Target, an ADP-ribosylglycohydrolase family protein from Grimontia (possibly a single domain of it): MKGSCLCGAVQYEVKKLSSPITHCSCSACRKSNGAAFNTAAAVLPEDFQWLKGEEKVSQFESSPGTKRHFCSVCGSPLVKMKKGGAFHALRVASLDEDPGQIPELRIWKSDEVSWLSYEHDMPQYDEWQPGR

Starting design, a helical minibinder of 63 residues: GLEEMREFLSNESFKEYFFQFIEQRFADNPEEAEELKEMVESGGDENYEVLYKVYEETLEALS

The binder meets the site in two main places. Its second helix rests against target loops, with S13, F14, Y17, F21 and Q24 covering a patch that includes the target's S19, P20, A86 and F87. Its C-terminal end, through E60, L62 and S63, reaches the target strand residues T22, C24, K80, K82 and R91. The structures are computed, and every outcome comes from comparing predicted interfaces rather than from measurement.

## Round 1: D45E

Replacing D45 with glutamate in the binder's fourth helix leaves predicted binding about the same. Neither residue keeps steady contact with the target, so the longer acid has no evident partner. The starting design stays.

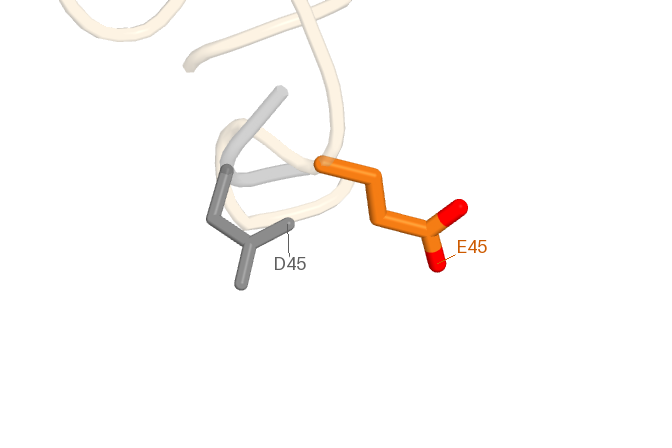
D45E, with no target residue near enough to draw; close-ups show old side chains in gray, new ones in orange and target residues in blue. Dashes in these pictures mark polar contacts in a single prediction; the text follows the consensus of the predictions, so the two can differ.

## Round 2: S13R and E56Q

With S13R in helix 2 and E56Q in helix 4, the design is neither a better nor a poorer predicted binder. Like serine, R13 touches the target's P20, and it adds a hydrogen bond to Q101 and a salt bridge to E104. Position 56 has no steady contact before or after. Despite the new bonds, the pair brings no gain and is dropped.

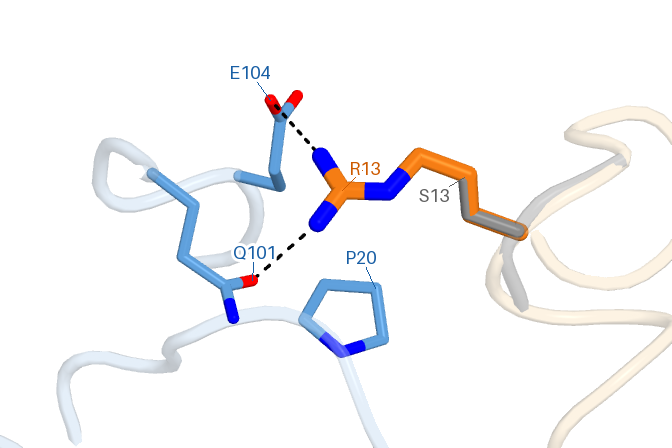
S13R beside the target's P20, Q101 and E104.

## Round 3: L59V

L59V, in helix 4, makes no appreciable difference to predicted binding. Leucine grazes the target's L105 and I107, the shorter valine only I107. Elsewhere, binder Q20 gains a hydrogen bond to the backbone of target S18. Leucine stays.

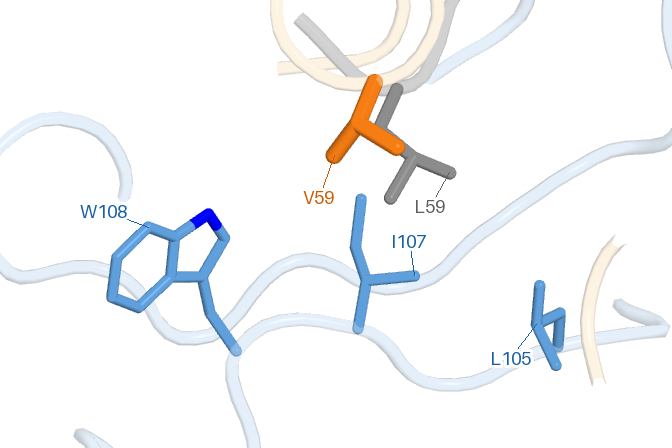
L59V with target residues L105, I107 and W108.

## Round 4: L62I

Near the end of helix 4, L62I gives a comparable predicted binder. Isoleucine keeps leucine's contact with the target's T22 and also reaches A42. Either hydrophobic shape seems to fit, and L62 remains.

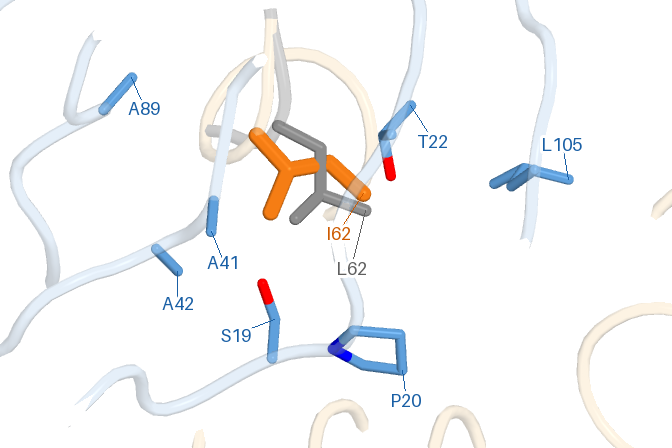
L62I among target residues including T22, A41 and A42.

## Round 5: R25Q

Predicted binding holds level with R25Q in helix 2. Arginine brushes the target's A86, and glutamine brushes G84 as well. The positive charge appears dispensable at this fringe position, but the replacement is not kept.

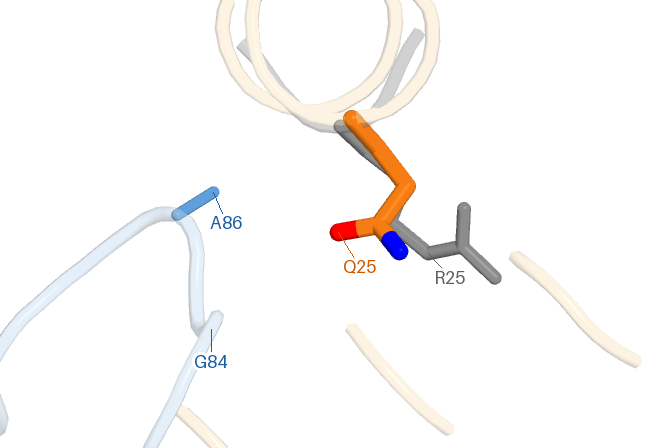
R25Q near the target's G84 and A86.

## Round 6: Q20E

Q20E, also in helix 2, yields much the same predicted binder. Glutamine skims the target's S18 and F87, whereas glutamate lies more fully against F87. An aromatic ring offers little to a negative charge, which may be why closer contact does not help. Q20 stays.

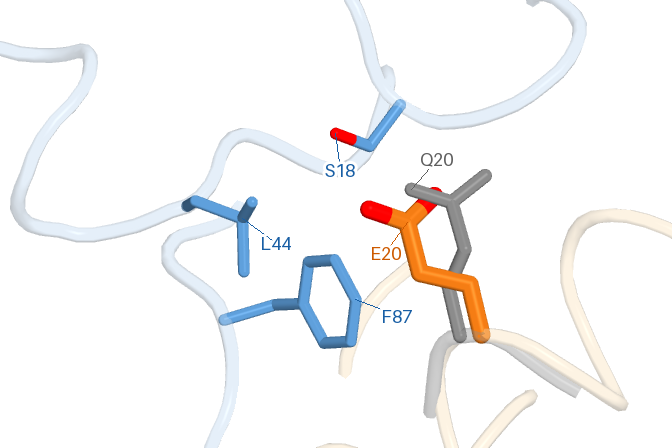
Q20E with the target's S18, L44 and F87.

## Round 7: Y17H and E60K

Combining Y17H in helix 2 with E60K in helix 4 makes a far poorer predicted binder. The variant cannot be placed reliably, so its contacts are unknown. Y17 lies against the target's S19, A42 and F87, while E60 forms a salt bridge with K82 and a backbone hydrogen bond to K80. A smaller, more polar ring could weaken the packing, and lysine could repel the target's lysines. Either or both may be responsible, and both are discarded.

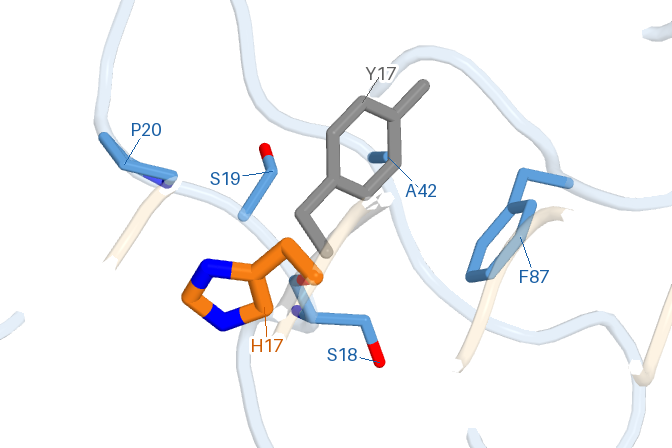
Y17H, overlaid on the earlier design's pose, with target residues including S19, A42 and F87.

## Round 8: N11T

N11T, in the loop before helix 2, makes a better predicted binder. Asparagine grazes the target's E104, while threonine has no steady target contact. The changes lie elsewhere: binder S13 gains a hydrogen bond to E104, F8 reaches I107, and L62 reaches A41. Meanwhile, binder F14 leaves P20 and E104, and Q24 leaves A86. Threonine may act indirectly, by altering how the neighbouring helices sit. This becomes the best design so far.

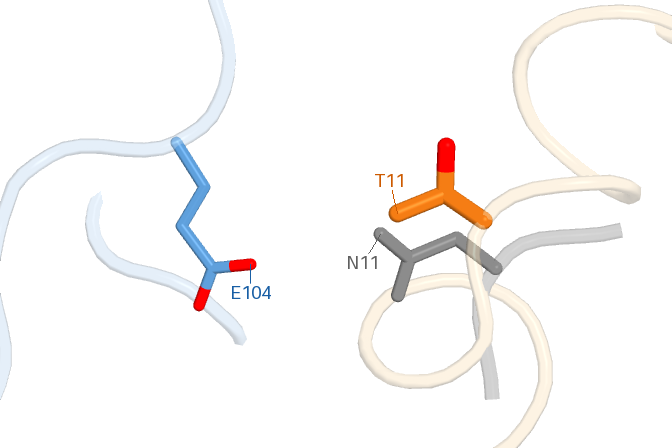
N11T near the target's E104.

## Round 9: Q20S

Shortening Q20 to serine leaves the design on a par with the best design so far in predicted binding. The light touch on the target's F87 persists and that on S18 disappears, suggesting that glutamine contributes little here. Serine is not adopted.

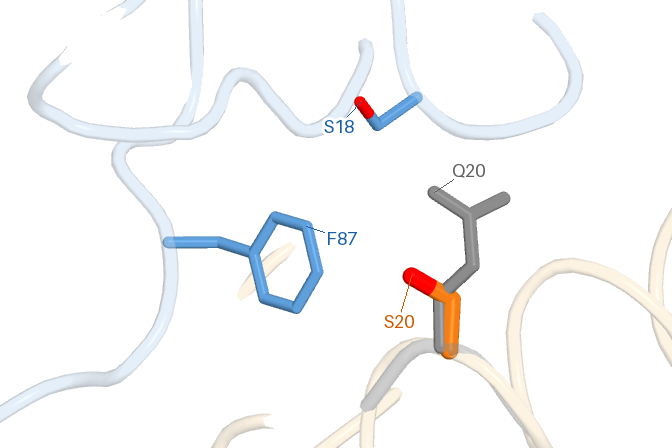
Q20S beside the target's S18 and F87.

## Round 10: F14M

F14M, in helix 2, produces a much poorer predicted binder. Phenylalanine rests against the target's L105, but with methionine there is no trustworthy model of the complex. Both side chains are hydrophobic, and the contacts do not explain so large a drop. F14 stays.

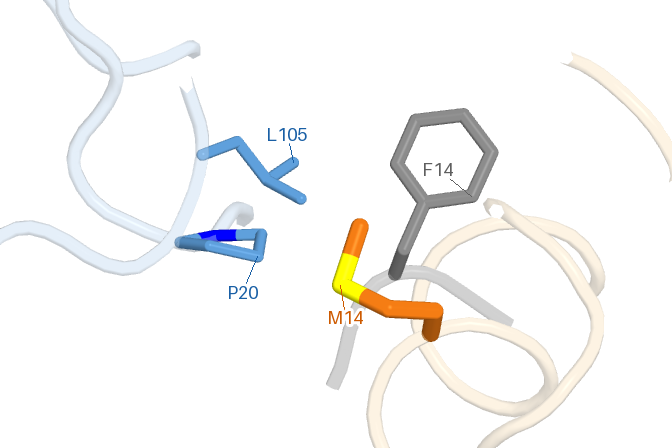
F14M, overlaid on the earlier design's pose, with the target's P20 and L105.

## Round 11: S63Q

At the binder's last residue, S63Q gives an equivalent predicted binder. Glutamine loses serine's side-chain hydrogen bond to the target's K80, but keeps the contact with C24 and the backbone hydrogen bonds to K80 and R91. The main chain seems to do most of the work here. Serine is retained.

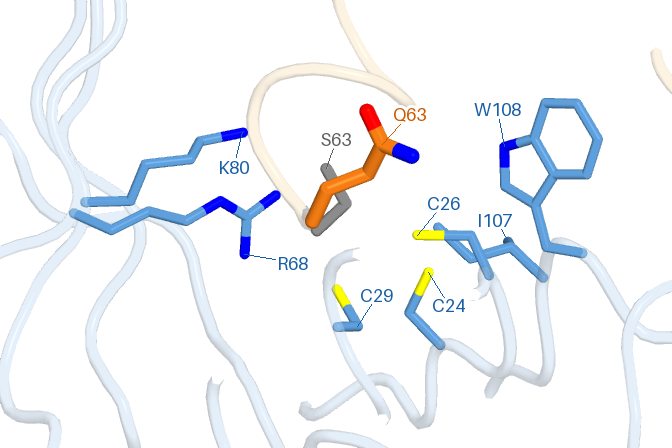
S63Q among target residues including C24, R68 and K80.

## Round 12: Y17F and Q24K

Together, Y17F and Q24K in helix 2 give a better predicted binder. Without the hydroxyl, the ring at 17 keeps the target's S19, A42 and F87 and trades P20 for S18. K24 preserves glutamine's contacts with L44 and F87 and adds a salt bridge to E46. Elsewhere, binder Q20 bonds to the backbone of S18, and L62 loses A41 and A42.

A less polar ring plausibly suits this largely nonpolar patch, and lysine offers both a hydrocarbon stem and a charged tip. Neither replacement is tested alone, so the credit cannot be divided. Both enter the best design so far.

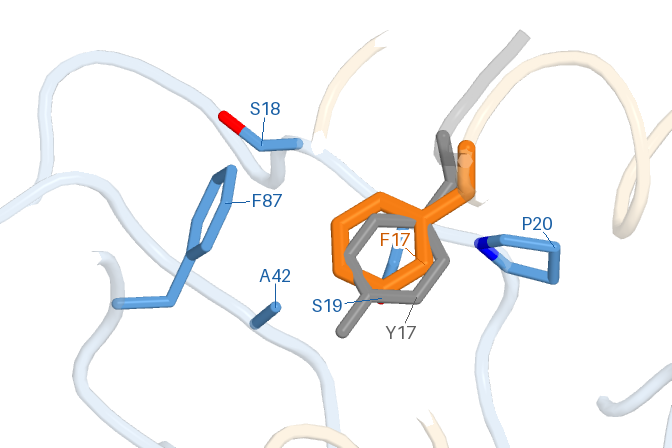
Y17F with the target's S18, S19, P20, A42 and F87.

## Round 13: S13V

The S13V variant is about as good a predicted binder as the best design so far. Valine gives up serine's hydrogen bond to the target's E104 and instead nestles against P20, E104 and L105. Binder E60 gains a hydrogen bond to T66, while K24 loses its salt bridge. These exchanges may cancel, and S13 remains.

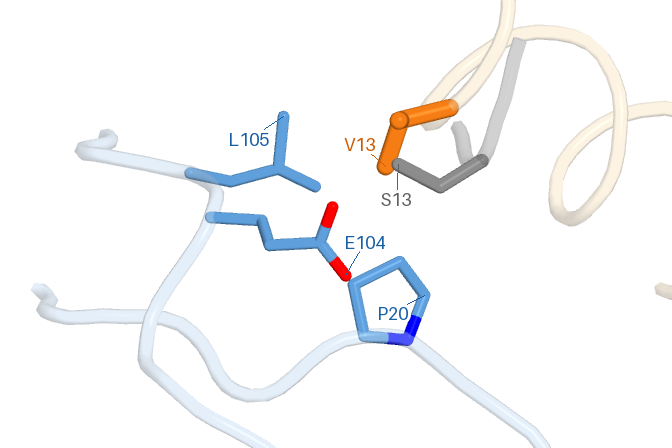
S13V against the target's P20, E104 and L105.

## Round 14: F14Q

With F14Q, predicted binding is essentially unchanged. Glutamine still meets the target's L105. Binder F8 loses I107, S13 loses P20, and the backbone of S63 bonds to N38 in place of K80. An aromatic ring at 14 is thus not required in this design. Why glutamine is tolerated when methionine is not remains unclear, though the two are tested in different backgrounds. F14 is kept.

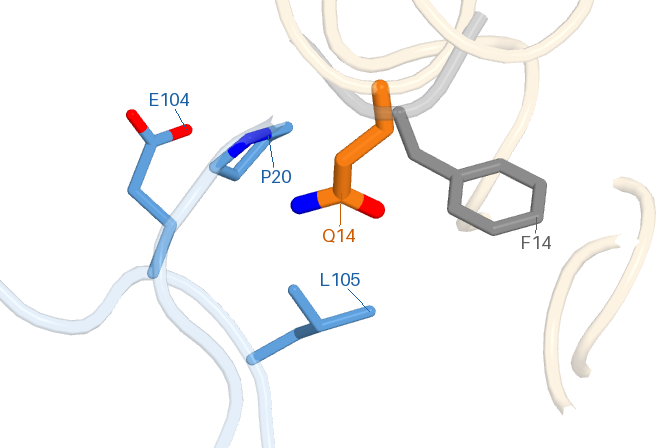
F14Q with the target's P20, E104 and L105.

## Round 15: F8L

In helix 1, F8L gives a similar predicted binder. Phenylalanine covers the target's L105 and I107, while the smaller leucine only skims L105. Binder K24 picks up A86, S13 loses P20, and E60 no longer packs against K82. The contact made by the ring appears expendable, but F8 stays.

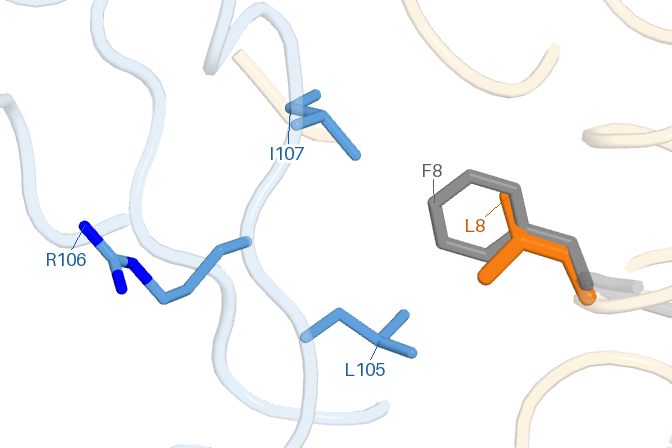
F8L beside the target's L105, R106 and I107.

## Round 16: Q20L

The design with Q20L is a better predicted binder. Glutamine's hydrogen bond to the backbone of target S18 gives way to leucine lying against F87, and the salt bridge from binder K24 to E46 also disappears. Since glutamate reaches F87 without benefit and serine changes little, the likely advantage is covering the ring with a nonpolar side chain. Leucine joins the best design so far.

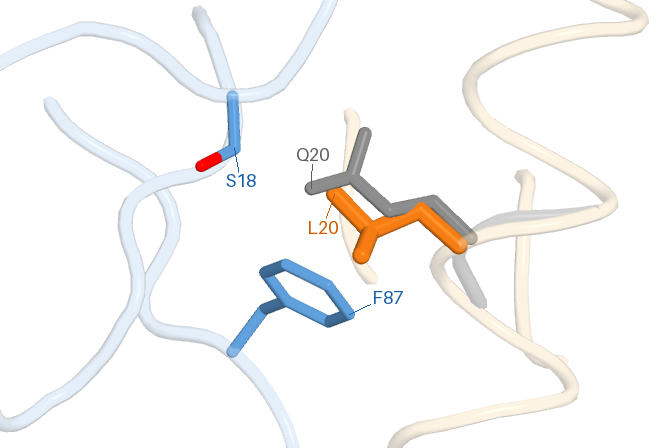
Q20L with the target's S18 and F87.

## Round 17: R25Q

Tried in this newer background, R25Q again leaves predicted binding level. Where arginine brushes the target's A86, glutamine now sits against it and hydrogen-bonds to the backbones of G84 and A86, while binder S13 loses P20. The added bonds bring no net gain, and R25 stays.

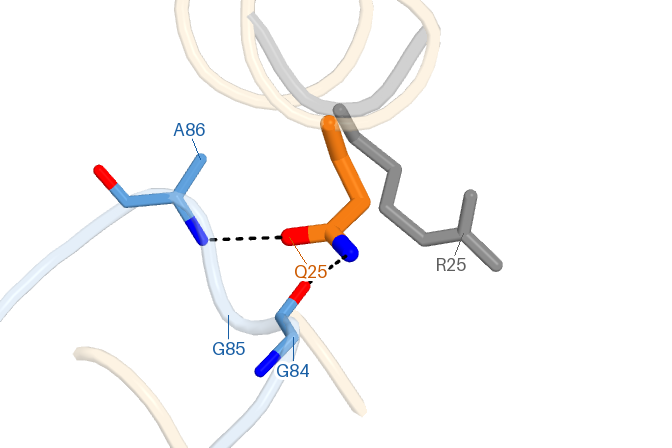
R25Q beside the target's G84, G85 and A86.

## What the target wants

The best design overall carries N11T, Y17F, Q20L and Q24K. It is a far better predicted binder than the start, and its interface is modelled with confidence.

Final design: GLEEMREFLSTESFKEFFFLFIEKRFADNPEEAEELKEMVESGGDENYEVLYKVYEETLEALS

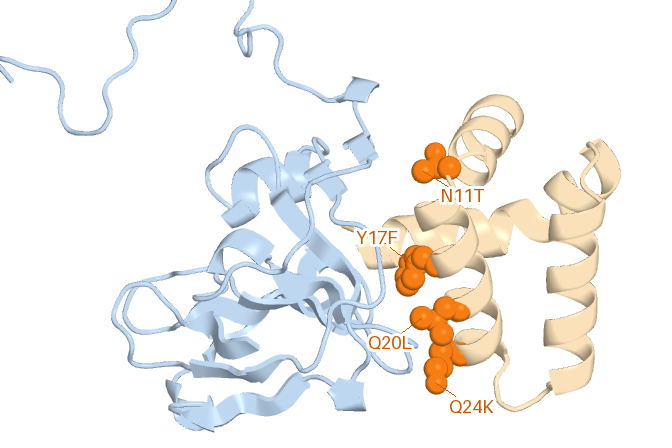
The final complex, with the target pale blue, the binder pale orange and side chains that differ from the start as orange spheres.

The predictions favor nonpolar cover around the target's F87, supplied by binder F17, L20, F21 and K24, probably through its stem. F17 also spans the target's S18, S19 and A42. Lysine at 24 is favored in combination with F17, although its salt bridge to E46 is absent from the final model. Threonine is preferred to asparagine at 11, apparently for indirect reasons.

Binder F8, F14 and L59 cover the target's L105 and I107, with some tolerance for smaller side chains at 8 and 59. Position 13 accepts varied chemistry. At the C-terminal end, the favored design keeps an acid at 60 facing target K82, a branched hydrophobic residue at 62 against T22, and the backbone of residue 63 bonded to K80 and R91.

The predictions argue against methionine at 14 and against combining histidine at 17 with lysine at 60. They show no reward for the extra polar bonds made by arginine at 13 or glutamine at 25.